# Side-chain replacements in a minibinder against D-aminoacyl-tRNA deacylase

This site on bacterial D-aminoacyl-tRNA deacylase poses a mixed chemical problem. Its exposed strand edges need hydrogen-bond partners, while nearby nonpolar surfaces must be covered without stranding polar groups away from water.

Target sequence: MKALIQRVSRGSVTIDGNCVASIDRGFVVLLGIRDGDTEADAAKLAEKTADLRIFTDGNDKMNQSLRDTSGQALVISQFTLYADTRKGNRPSFVQAAAPGPAENLYNRYVTHLRDILGEEKVRTGVFRAMMTVEIINDGPVTVELSTDRPAQDPREPNTRSLDENGC

Starting 86-residue binder: GRARVYRGPRAGDNLILLLSALLGEFLRPEDLAAAGATIEAIDDRGRATPVRDSADLARALAHASKLNVRQKTPGETPETYRRFNQ

Predicted starting complex, target first:
Amino acid sequence: MKALIQRVSRGSVTIDGNCVASIDRGFVVLLGIRDGDTEADAAKLAEKTADLRIFTDGNDKMNQSLRDTSGQALVISQFTLYADTRKGNRPSFVQAAAPGPAENLYNRYVTHLRDILGEEKVRTGVFRAMMTVEIINDGPVTVELSTDRPAQDPREPNTRSLDENGC
Amino acid sequence: GRARVYRGPRAGDNLILLLSALLGEFLRPEDLAAAGATIEAIDDRGRATPVRDSADLARALAHASKLNVRQKTPGETPETYRRFNQ
Repeated sequence: MKALIQRVSRGSVTIDGNCVASIDRGFVVLLGIRDGDTEADAAKLAEKTADLRIFTDGNDKMNQSLRDTSGQALVISQFTLYADTRKGNRPSFVQAAAPGPAENLYNRYVTHLRDILGEEKVRTGVFRAMMTVEIINDGPVTVELSTDRPAQDPREPNTRSLDENGC
Repeated sequence: GRARVYRGPRAGDNLILLLSALLGEFLRPEDLAAAGATIEAIDDRGRATPVRDSADLARALAHASKLNVRQKTPGETPETYRRFNQ
């Protein structure tokens, strides 16, 4: 399961010219669900999202989480995060879960995140709708979180700087 | 679990990653004008300037404190999944 997280000063979802969800300071979260993802993956990723320290403290250090700042989250399902480009520039999404299983685990992630942050702190898009997403990136700062098992490839350097302490 | 952070010199990569995800297409910095996104750079005074190409993006990343991205994204339906897997 993957989350692509944007640090925002504001975010919103509009459908047919109507704003259906908005947040102030917090995260816009694009959530990708793959085949073989579980409720345990949803719970783990929600906890990692809530505790991710990418807000600056009074000393310009990223030491604060959504929990620490009472920040909001806008969660949008995005199966395209499981794009496979290994066979060229044309993406393939065969690893993405089918819409039914994906919606169930999306709802589980949102429930877990609400249990941590509070009901009013978590807003969502509409899973099956065409949405206009507005994202006011603050920084910008983007983080990709994953519960996926690492491939048998060499360890990536950046994962240690945040994964060990931030998520 | 694993985390990857995009900031500082990689700030352009995060915008391309975000737009690629929302659009369901692989984008490069040179493809930004064709993406159909509305992108604005917001300075410390709250003034918004359009970001229409990679040159505008490079200037925005050097001077802006915020990037406003507005983009349509399709819903997750059986039809959408079939379209993107063909």

The binder's first and fourth strands pair with target strands, its first helix lies against target Leu4 and Leu30, and its fourth helix covers target Phe79. All structures and binding outcomes are computed, and none has been checked by experiment. Each variant is made from the parent sequence, meaning the best design so far. Residues belong to the binder unless marked as the target's.

(1) In silico, the affinity of the Thr80Glu variant falls far below that of the parent sequence. Thr80, in the fourth helix, rests against target Phe79. The variant cannot be placed reliably, but a charge beside that aromatic ring is plausibly costly.

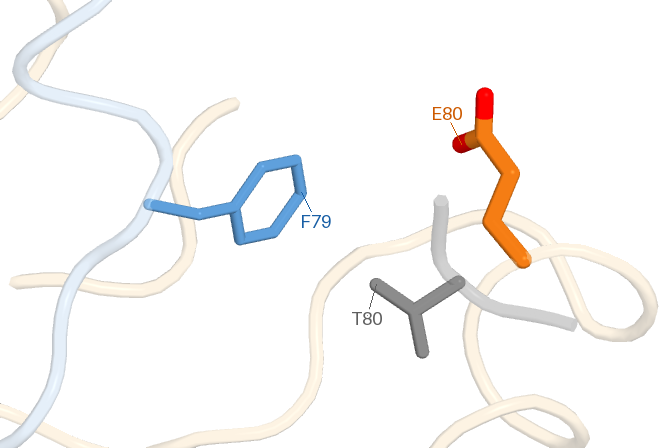
Thr80Glu overlaid on the parent pose near target Phe79, with the old side chain gray, the new one orange and the target blue. The close-ups each come from a single predicted structure, whose polar contacts are dashed; some don't hold up in repeat predictions, and the text doesn't count them.

(2) With Leu18Asn and Thr73Val, predicted binding drops sharply. Leu18, in the first helix, contacts target Gln6, Leu30 and Ile135, while Thr73, in the fourth strand, hydrogen-bonds to target Gln78. No dependable pose emerges, and the loss of either the nonpolar side chain or the hydroxyl could be responsible.

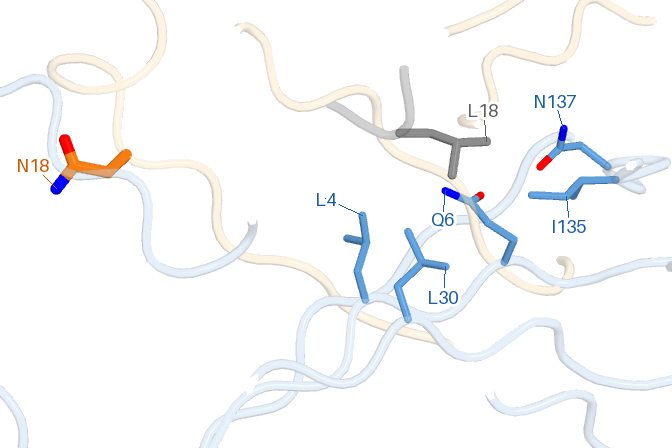
Leu18Asn overlaid on the parent pose near target Gln6, Leu30 and Ile135.

(3) Tyr6Ser with Tyr81Phe yields a binder expected to grip less firmly. Tyr6, in the first strand, lies against target Thr142, and Tyr81, in the fourth helix, meets target Phe79, Ala96, Ala98 and Pro99. One replacement removes a ring and the other a hydroxyl, but their effects cannot be separated and the new pose is uncertain.

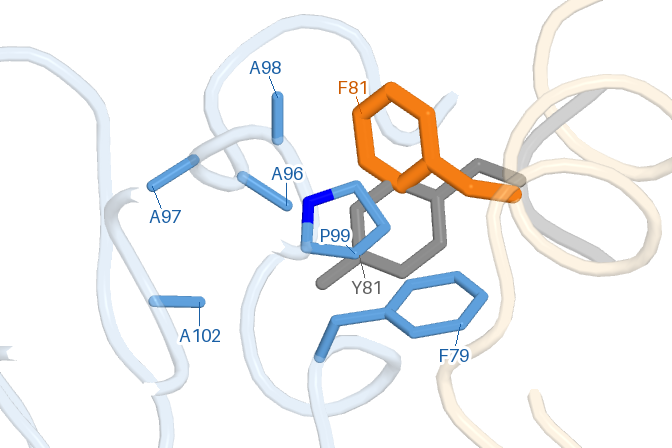
Tyr81Phe with target Phe79 and Ala96 to Pro99.

(4) Swapped into the parent sequence, Glu76Gln greatly boosts predicted binding. In the loop before the fourth helix, both residues lie against target Phe79 and Phe127 and hydrogen-bond to their backbones. Glutamine gives up the bonds that glutamate makes to target Ser77 and Gln78, so the likely benefit is that a neutral amide is easier than a carboxylate to withdraw from water. This variant becomes the parent sequence.

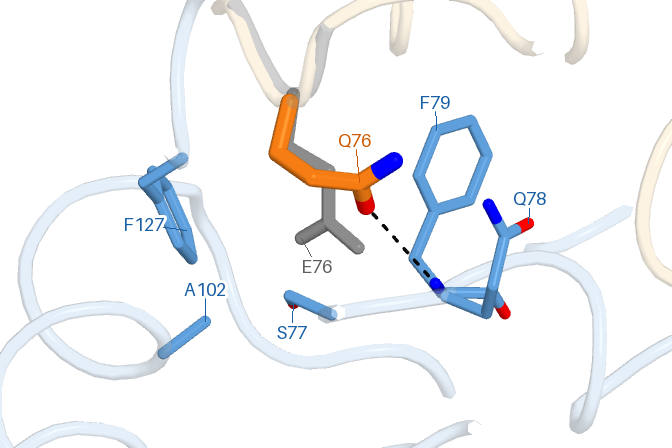
Glu76Gln with target Ser77, Gln78, Phe79 and Phe127.

(5) The computed affinity of the variant carrying Tyr6Leu and Asn68Arg improves on that of the parent sequence. Leu6 keeps the backbone pairing and packing with target Thr142. Arg68, in the fourth strand, stays against target Ile136 but lacks the asparagine's hydrogen bond to target Glu134. Elsewhere, Arg2 gains contact with target Pro150 and Leu22 with target Val133, while Asn14 loses its bond to target Thr142. These changes do not clearly explain the gain or assign it to either replacement, and both are carried forward.

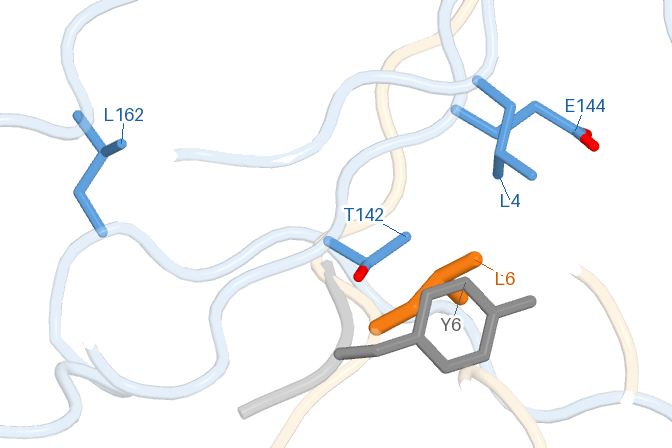
Tyr6Leu with target Leu4, Thr142 and Glu144.

(6) With Ile42Arg and Lys72Arg, modelled binding stays about level. Position 42, in the second strand, only grazes target Ile136 with either side chain. Arg72, in the fourth strand, settles against target Met130, which lysine merely brushes, but this brings no evident advantage and the parent sequence is retained.

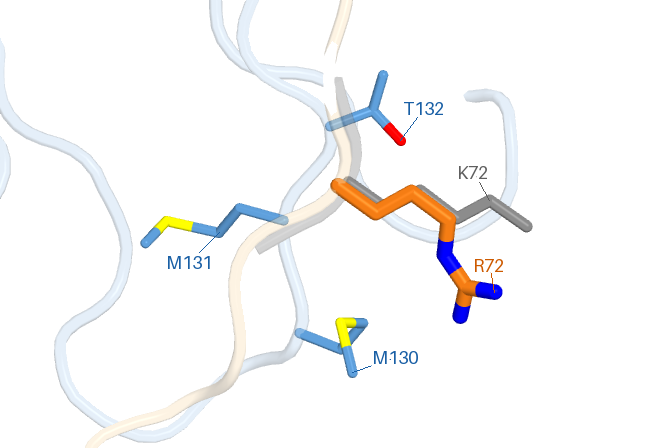
Lys72Arg with target Met130, Met131 and Thr132.

(7) Arg10Ile with Thr80Ser gives a binder predicted to hold the target far less firmly. Position 10, in the first helix, has no lasting target contact in either form. Serine lacks threonine's methyl group and scarcely reaches target Phe79, and the binder shifts, losing contacts at Asn14, Leu17 and Leu18. Together with variant 1, this suggests a role for that methyl group, although Thr80Ser is not tested alone.

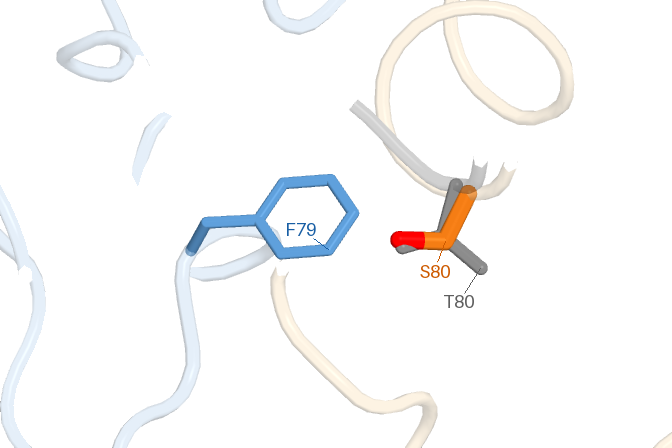
Thr80Ser with target Phe79.

(8) Introduced together, Ser65His and Pro78Tyr severely impair predicted binding. Position 65, in the fourth strand, loses its backbone bond to target Gly139. Pro78, in the fourth helix, lightly touches target Pro99 and Arg128, whereas tyrosine reaches target Leu30, Val133 and Gln78 in a shifted pose. The new contacts appear to come at the expense of first-helix packing.

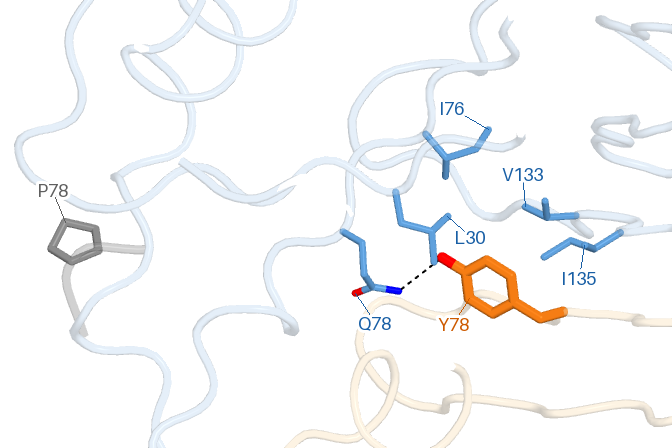
Pro78Tyr near target Leu30, Gln78 and Val133, with the parent binder overlaid on the new pose.

(9) In silico, affinity declines with Thr73Leu and Gly75Pro. Leu73 keeps its backbone bond to target Met131 and meets target Val133, but loses the hydrogen bond to target Gln78. In the following loop, Pro75 contacts target Arg128, Ala129 and Met130 but lacks glycine's backbone bond to target Ala129, consistent with proline having no amide hydrogen. Either loss could contribute.

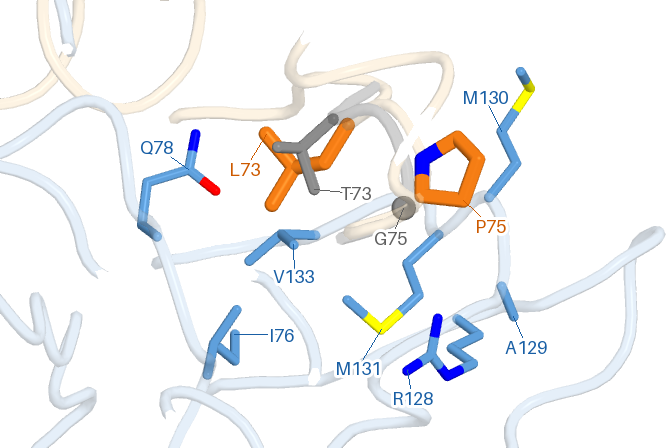
Thr73Leu and Gly75Pro with target Gln78, Ala129, Met131 and Val133.

(10) With Thr73Leu alone, predicted binding goes down. The side chain again trades its bond to target Gln78 and its packing with target Met131 for contact with target Val133. Leucine is thus unfavorable even without the proline, probably because this position suits a small side chain with a hydroxyl.

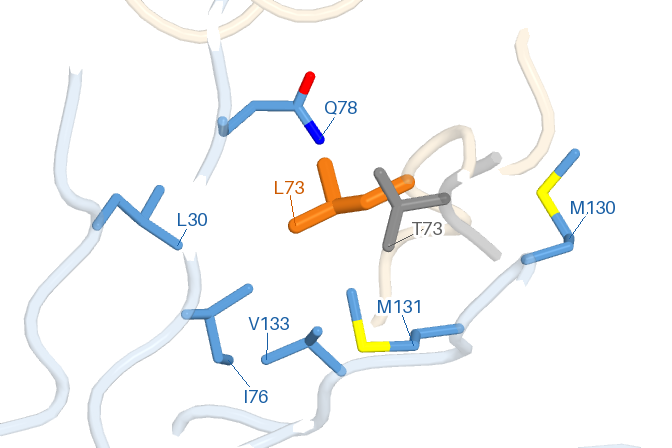
Thr73Leu with target Gln78, Met131 and Val133.

(11) Lys66Ser yields a binder expected to grip about as firmly as the parent sequence. This fourth-strand lysine lies across target Ser9, Ile136 and Asp138, whereas serine only skims the surface. That packing seems dispensable, but without a gain the replacement is not kept.

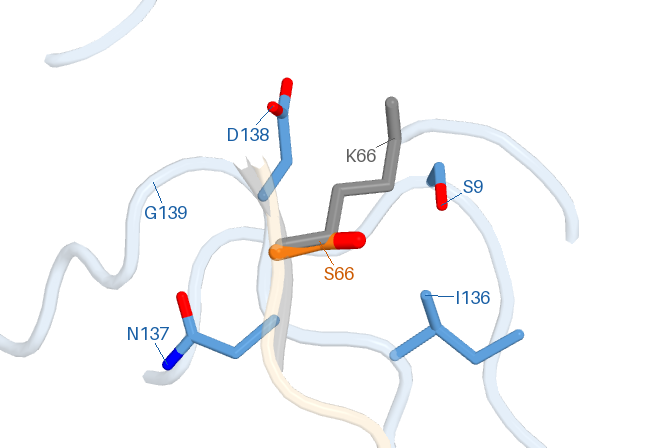
Lys66Ser with target Ser9, Ile136 and Asp138.

(12) Placed in the parent sequence, Arg70Ser strongly impairs modelled binding. Arg70, also in the fourth strand, rests on target Thr132. Serine hardly reaches it, the pose shifts, and Leu22 loses contact with target Val133. The long arginine side chain may help hold the paired strands in position.

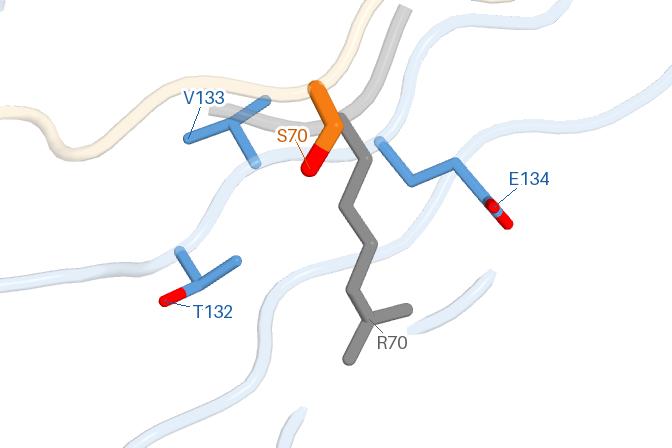
Arg70Ser with target Thr132, Val133 and Glu134.

(13) The computed affinity of the variant carrying Leu67Tyr and Gln76Glu falls below that of the parent sequence. Tyr67 preserves leucine's fourth-strand pairing with target Asn137 and contact with target Pro140. Glu76 regains its bonds to target Ser77 and Gln78, while Gly75 loses its bond to target Ala129. Variant 4 points to the restored charge as a cause, although tyrosine may contribute.

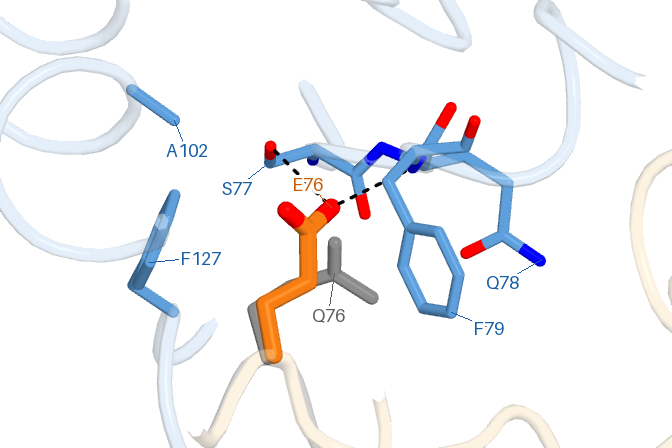
Gln76Glu with target Ser77, Gln78, Phe79 and Phe127.

(14) With Arg2Ala and Arg7Leu, predicted binding is essentially unchanged. Ala2, in the first strand, loses the backbone bond to target Ser146 and the packing with target Pro150. In the next loop, Leu7 contacts target Val141 as arginine does. Neither charge appears essential, and the parent sequence stands.

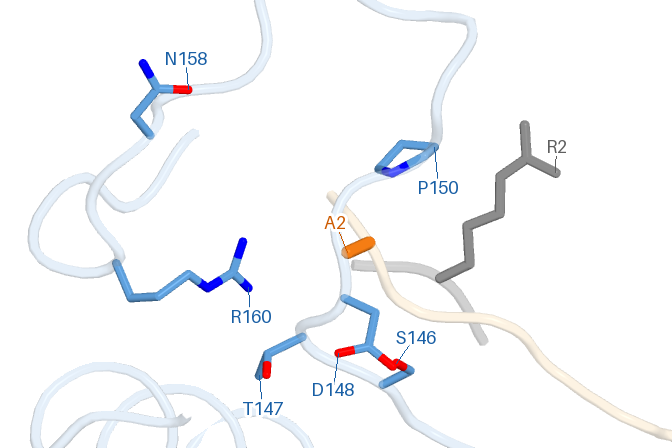
Arg2Ala with target Ser146, Asp148 and Pro150.

(15) Leu22Asn with Gln76Ala produces a binder predicted to grip far more weakly. Leu22, in the first helix, covers target Leu30 and Val133, and asparagine leaves that patch as the pose shifts. Ala76 retains its interactions with target Phe127 but loses those with target Ser77 and Phe79. Both replacements remove plausible anchors, so neither can be singled out.

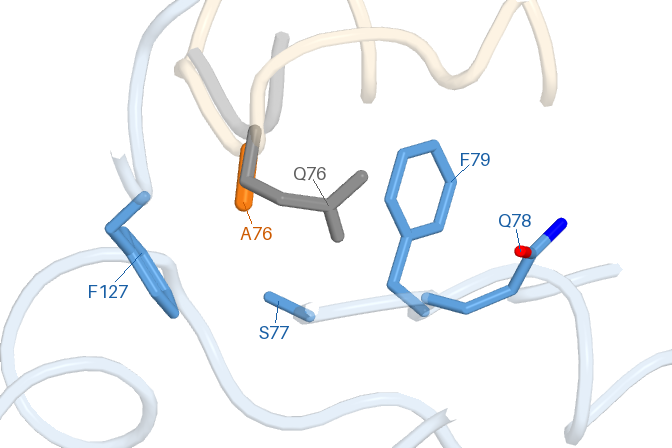
Gln76Ala with target Ser77, Phe79 and Phe127.

(16) Swapped into the parent sequence, Leu6Thr does not appreciably alter predicted binding and is not kept. Threonine loses leucine's backbone bond and close packing with target Thr142. New contacts from Phe84 and Asn85 to target Phe93 may compensate, or position 6 may simply be tolerant.

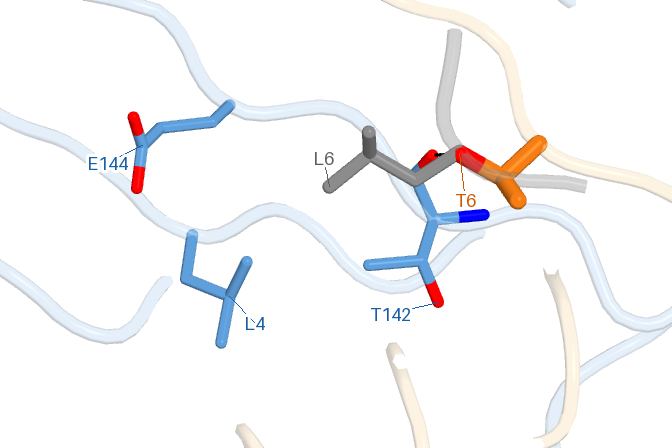
Leu6Thr with target Leu4, Thr142 and Glu144.

The best design overall is variant 5, which carries Tyr6Leu, Asn68Arg and Glu76Gln. Its interface is modelled with confidence, and it is predicted to bind far better than the starting design.

Final sequence: GRARVLRGPRAGDNLILLLSALLGEFLRPEDLAAAGATIEAIDDRGRATPVRDSADLARALAHASKLRVRQKTPGQTPETYRRFNQ

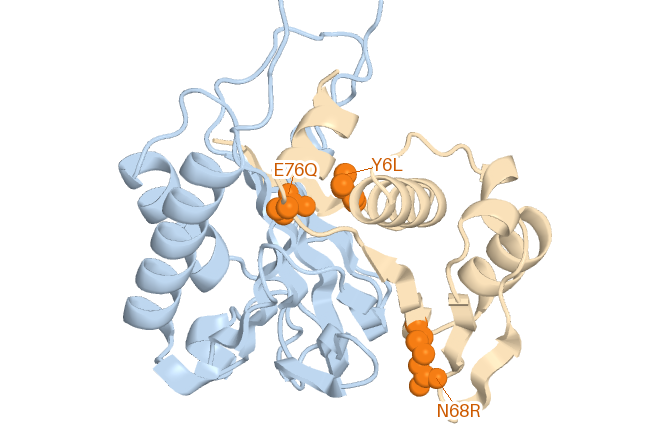
The final complex, with the target pale blue, the binder pale orange and the side chains that differ from the start as orange spheres.

For this target, the predictions favor backbone pairing through the first and fourth strands, supported by a few well-matched side chains. The clearest preferences are neutral glutamine at 76 beside target Phe79 and Phe127, threonine at 73 to bond with target Gln78, a long side chain such as arginine at 70 over target Thr132, and threonine at 80 against target Phe79. Paired replacements suggest, less firmly, leucines at 18 and 22 for the nonpolar patch around target Leu30. Leu6 and Arg68 are favored as a pair, while positions 2, 7, 42, 66 and 72 tolerate the replacements tried. The predictions disfavor carboxylates at 76 or 80, leucine at 73 and serine at 70, and every variant that shifts the pose fares far worse.